Mutations in a minibinder against a bacterial cupin

The target was a bacterial cupin: MAGQPIARFPIHLGRGGSAVAQPEFTGMDWYGGYDERHGEDGEGRLVSLFRFSQSWDSWEMHPAGDEVVLCLEGTITLHQEYADGSTQTVTLAAGEYAINPPATWHTADVEGEATALFITAGEGTEHRAR

The starting binder was: RLRWRLLTPEEVERLRAVVPALADAIAEAVRAGYLIWIERGLEPAPDPDAIRYQVAIFDPEDPGDVRMYIVDVPRRFAFPDR

Folding the sequences together gives this model.
């Protein structure tokens, strides 16, 4: 029996230790649907996978909770600006992870290709130009 | 505040024309059959005569490949609400 490709069918980790396969990711309007389905789950986390062939063009910030960034393939250099103004740069090889605390602005540099899995409390996510 | 909206082919060509910094990425996306999404950014553009947008280029055949950009568009070329 074939597994479900996580980039196509992300996972919602919800109340009571639940894990709920999501409908197919077909575009950016998907996030609105996700919020309608699960927005009342204040403890929810979205498990997503992304592939990168270039450095990020923007910073992100997730105020609702910690984010786990797990490198699966290639190398990702994560730049973090913590809420107190301090900064950190960490280079992740495959199998390594970092945690973005709430309200931590972060961006990434990628050489060649990389793949990462994200576990994110996405409510209130903001973007900022690099 | 606008939510993410899929650009029409006409709007894609308009975006390509008014944001030179993104023109190559848009041309590549069009050749590859990728979808281009736009949403008004939460913060204002530094230039008061511009509107800040978030642009996402999405490969429908590889959903993990989503590329995000922040661009400033002159107000006279603003993208209409949904």

Every structure and outcome described here came from computer prediction, and none was measured.

The first design carried the binder mutation Y69→K, and the modelled interface was essentially unchanged. On the binder's third strand, tyrosine had hydrogen-bonded to target Q54 and rested against target D57. Lysine gave up that bond but formed a salt bridge with D57, apparently an even trade. The starting binder remained the template, the best design so far and the basis for the next.

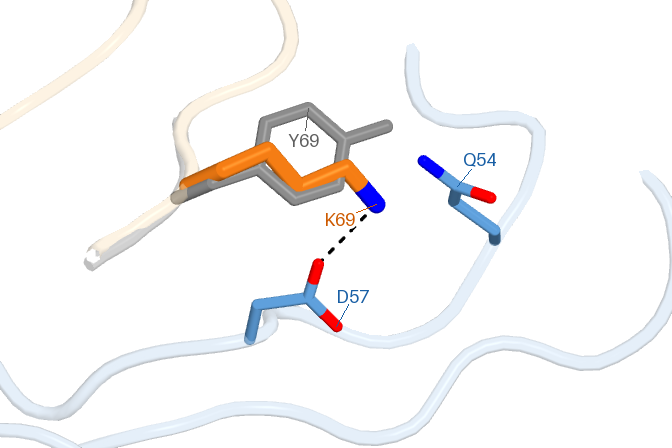
Y69→K beside target Q54 and D57, with the old side chain gray, the new one orange and target residues blue. Dashes in these pictures mark polar contacts in a single prediction; the text counts only contacts that most of the models share.

With W37→N and D62→Q together, the modelled interface deteriorated sharply. Binder W37, on the first strand, had covered target G27, M28 and D29, while binder D62, in a loop, had formed a salt bridge with target R51. The variant could not be placed reliably. Losing the broad ring, the negative charge or both may have been responsible.

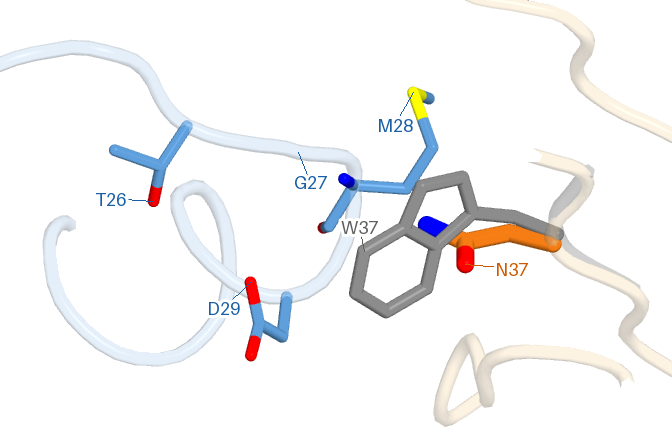
W37→N overlaid on the template's pose, with target T26, G27, M28 and D29.

V66→T caused the modelled interface to deteriorate. The loop valine had nestled against target F25 and F50, whereas threonine only grazed target F25 and M28. Binder P63 also shifted from target A7 to F25. Threonine resembles valine in shape, so its hydroxyl was probably a poor match for this aromatic patch.

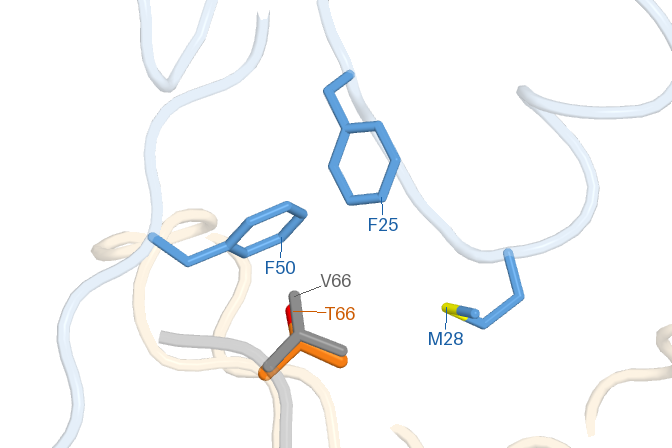
V66→T with target F25, M28 and F50.

Pairing W4→F with G64→A left the modelled interface about level, and neither mutation was retained. Phenylalanine preserved the contact between binder position 4 and target M28. Alanine kept glycine's backbone hydrogen bond to target R51 and added packing against target L49, F50 and R51. Elsewhere, binder R1 formed a salt bridge with target D35 and binder V66 reached target M28, but binder E43 approached the like charge of target E126.

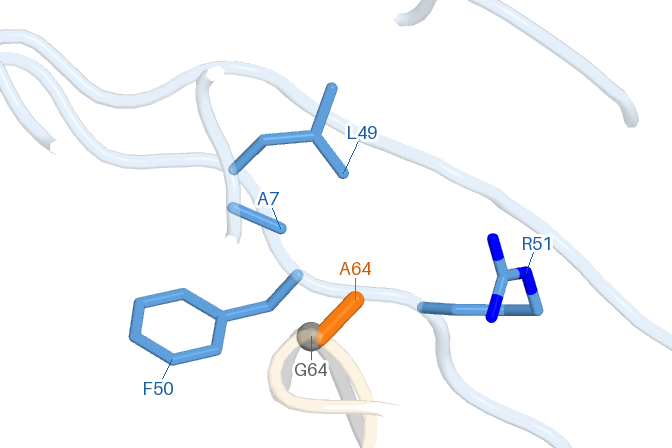
G64→A with target A7, L49, F50 and R51.

When G64→A was made alone, the modelled interface improved. The loop alanine lay against target F50 and R51 with the backbone hydrogen bond intact, and binder V66 again reached target M28. The added methyl group seemed to fill space that glycine had left empty. By inference, the smaller ring of W4→F had cancelled this benefit in the preceding design. The single mutant became the template.

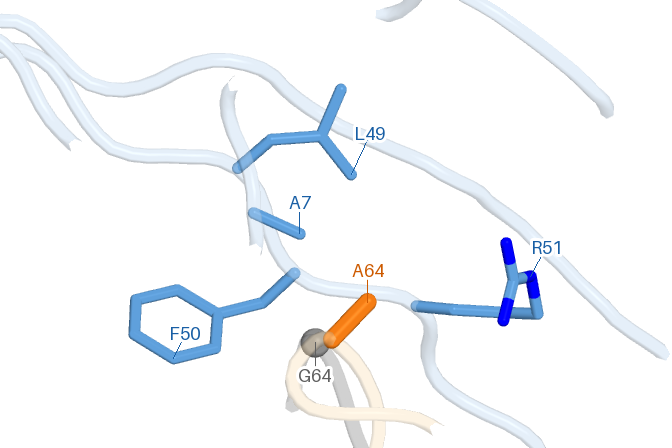
G64→A beside target A7, L49, F50 and R51.

After D65→G, the modelled interface deteriorated severely. The loop aspartate had only brushed target R51, yet no dependable binding arrangement emerged without it. So light a contact did not explain the loss.

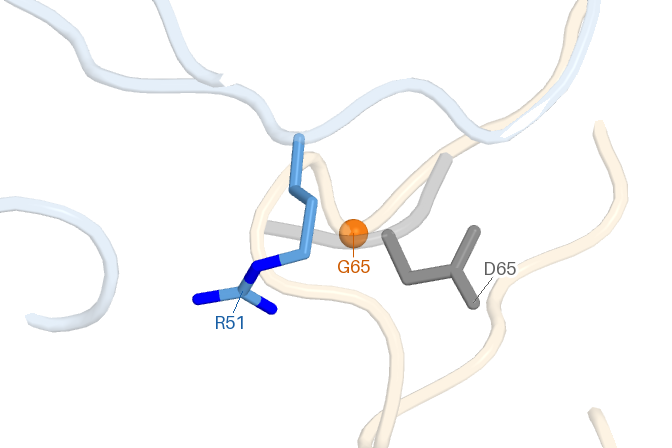
D65→G overlaid on the template's pose, with target R51.

The next design carried W37→K, and its modelled interface deteriorated greatly. The binder no longer had a well-defined position on the target. This mutation isolated position 37, and suggested that a slender, charged chain could not replace tryptophan's flat surface over target G27, M28 and D29, even with an acidic partner nearby.

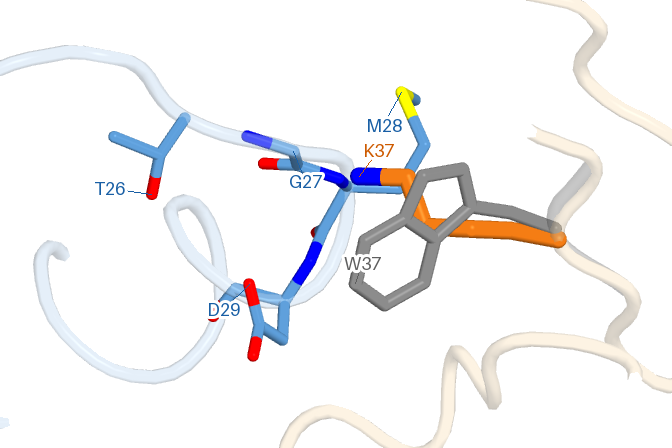
W37→K overlaid on the template's pose, with target T26, G27, M28 and D29.

Under A64→S and Y69→S, the modelled interface deteriorated. Binder S64 kept the backbone bond to target R51 and touched target L49 and F50, but no longer packed against R51. Binder S69 hydrogen-bonded to target D57 instead of target Q54. Binder R67 gained a contact with that Q54 and a salt bridge with D57, while binder I70 lost its backbone bond to D57. The new polar contacts apparently fell short of the old interactions, though neither serine could be singled out.

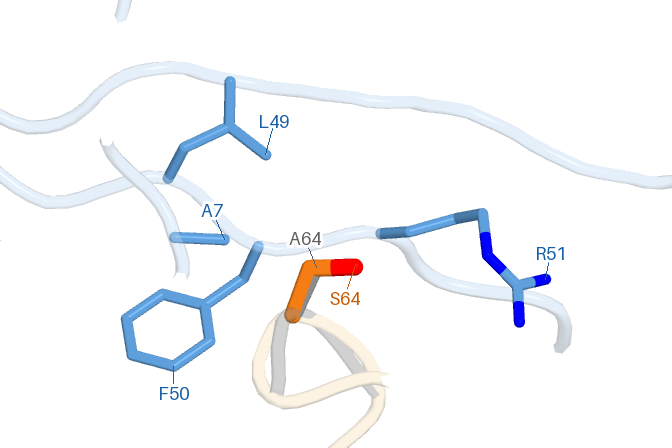
A64→S with target A7, L49, F50 and R51.

M68→Y and I70→D, both on the third strand, brought a steep deterioration of the modelled interface. Methionine had only skimmed target M28 and D57, but isoleucine had been seated against target S58, H127, R128 and A129. No trustworthy complex was predicted. A carboxylate in that packed site, near acidic D57, was a plausible cause, as was crowding by the tyrosine.

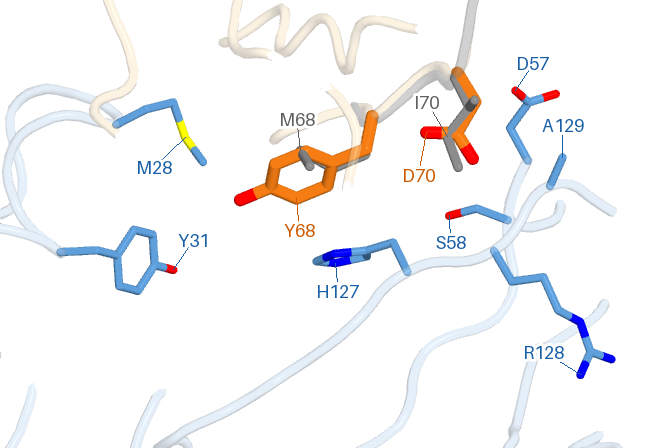
I70→D and M68→Y overlaid on the template's pose, with target M28, Y31, D57, S58, H127, R128 and A129.

Combining W37→R with D62→W made the modelled interface deteriorate drastically. The design lacked both the ring over target G27, M28 and D29 and the acid paired with target R51, and its placement was uncertain. The result fitted the earlier replacements of binder W37, leaving the separate importance of binder D62 unresolved.

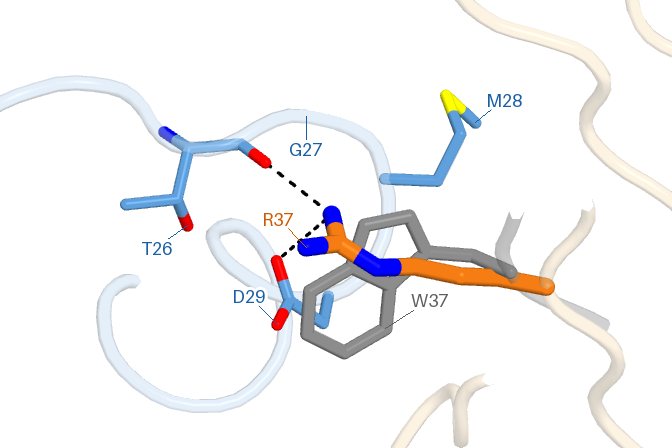
W37→R with target T26, G27, M28 and D29.

A32→G and V66→P came next, and the modelled interface deteriorated heavily. Binder A32, in the second helix, had made no lasting contact, whereas binder V66 had touched target F25, M28 and F50. The prediction did not settle on a binding mode. Glycine may have loosened the helix, or proline may have bent the loop away from that nonpolar patch.

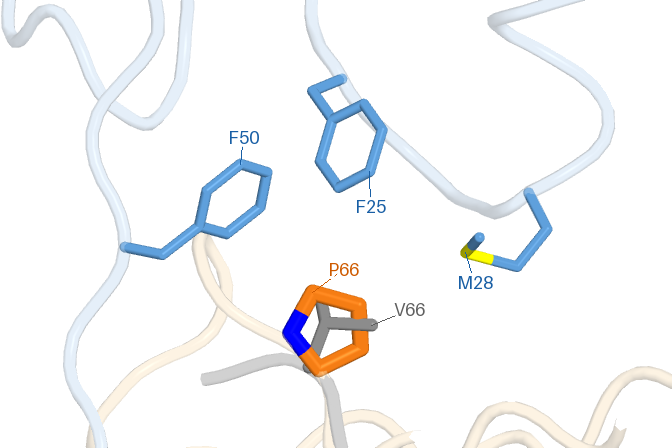
V66→P overlaid on the template's pose, with target F25, M28 and F50.

With G41→S and D65→G, the modelled interface improved. Neither loop position did much directly: binder residue 41 still had no persistent contact, and residue 65 still only brushed target R51. However, binder E43 gained a hydrogen bond to the backbone of target A129, and the backbones of binder P60 and E61 bonded to target R8. Binder L42, P63 and A64 lost packing against target E126, A7 and R51, respectively. Because D65→G alone had been so damaging, its effect appeared to depend on the serine, perhaps through a rearrangement of the loops. Both mutations entered the template.

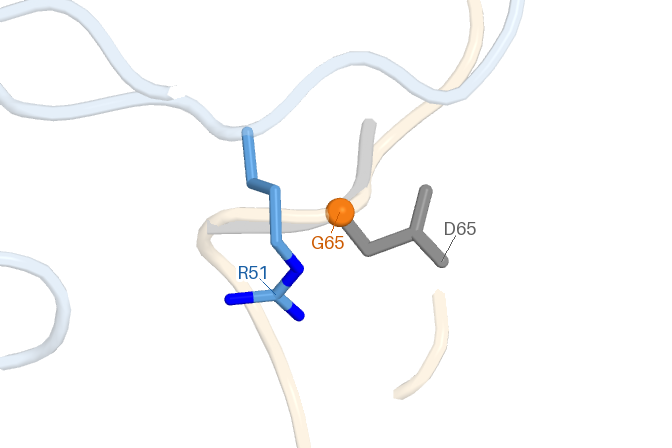
D65→G with target R51.

E61→Y led to a major deterioration of the modelled interface. The loop glutamate had bonded through its backbone to target R8, and the variant could not be positioned with confidence. Tyrosine has the same backbone, so that bond alone did not explain the result, but losing a negative charge near the arginine may have mattered.

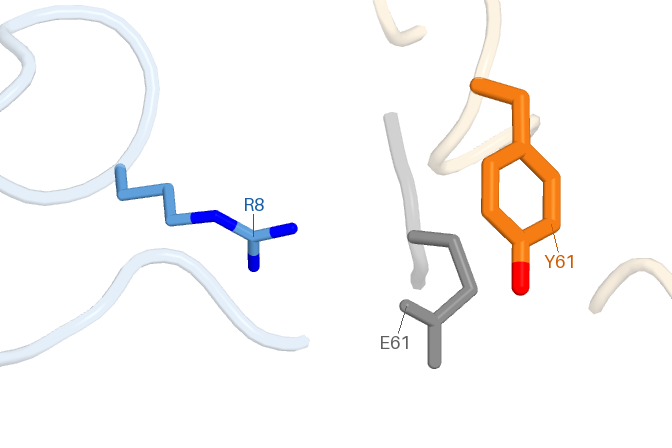
E61→Y overlaid on the template's pose, with target R8.

Two mutations on the first strand, L35→Q and E39→K, improved the modelled interface. Neither position had made steady contact before. Glutamine now lightly touched target T26 and G27, while lysine remained uninvolved. Binder Q54 gained a hydrogen bond to target H127, and binder M68 settled against target M28. The benefit seemed largely indirect and could not be assigned to either mutation. Both were carried into the template.

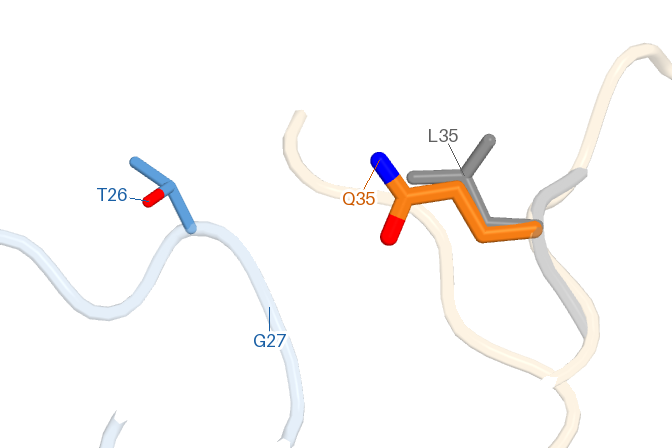
L35→Q with target T26 and G27.

Following W37→M, the modelled interface deteriorated. Methionine held on to target D29 but not G27 or M28. On the neighbouring strand, binder A56 lost its contact with target M28, and binder F58 lost target F25 and T26. Nonpolar character alone thus seemed insufficient, and the rigid ring had probably helped to seat its neighbours too.

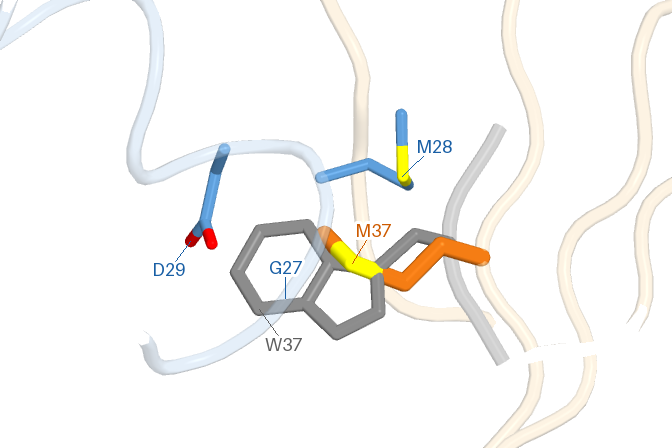
W37→M with target G27, M28 and D29.

In the design bearing E61→L and P63→S, the modelled interface deteriorated sharply. Binder E61 had by now made both a backbone hydrogen bond and a salt bridge with target R8, and leucine kept neither. Serine retained proline's contacts with target R8 and F25, added target A7 and bonded to the F25 backbone. Binder A64 and V66 gained some packing, but binder P60 lost its bond to R8 and binder M68 left target M28. A weakened hold on R8 would agree with the E61→Y result, although losing proline's rigidity may also have contributed.

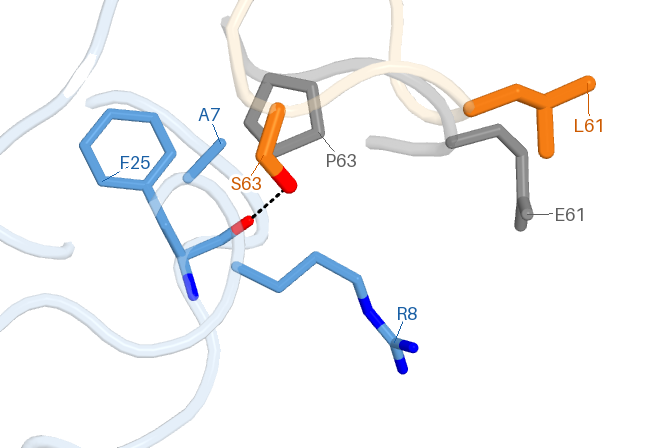
P63→S and E61→L with target A7, R8 and F25.

The best design overall carried L35→Q, E39→K, G41→S, G64→A and D65→G. Its modelled interface was confidently predicted and had improved greatly over the start.

Its sequence was: RLRWRLLTPEEVERLRAVVPALADAIAEAVRAGYQIWIKRSLEPAPDPDAIRYQVAIFDPEDPAGVRMYIVDVPRRFAFPDR

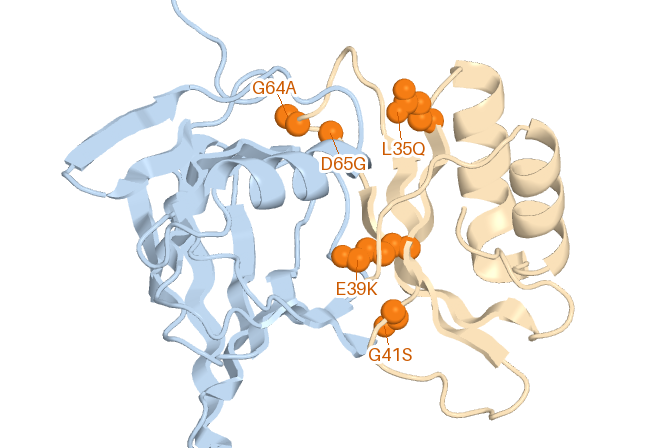
The whole final complex, with the target pale blue, the binder pale orange and side chains that differ from the start as orange spheres.

The predictions favored a binder that covered the target's F25 to D29 stretch with broad nonpolar surfaces, above all tryptophan at binder position 37, accompanied by W4, A56, F58 and M68. Beside target F50 they favored small nonpolar side chains, alanine at binder position 64 and valine at 66. The best model also paired the acidic binder residues E61 and D62 with target R8 and R51, and set nonpolar binder I70 against target S58 and H127 to A129, although D62 and I70 were never mutated alone. Binder position 69 accepted tyrosine or lysine next to target D57.

The predictions disfavored replacing the ring at binder position 37 with a polar or flexible chain, adding a hydroxyl at 66, and exchanging the acid at 61 for a bulky neutral residue. Glycine at 65 was favored only in the company of serine at 41.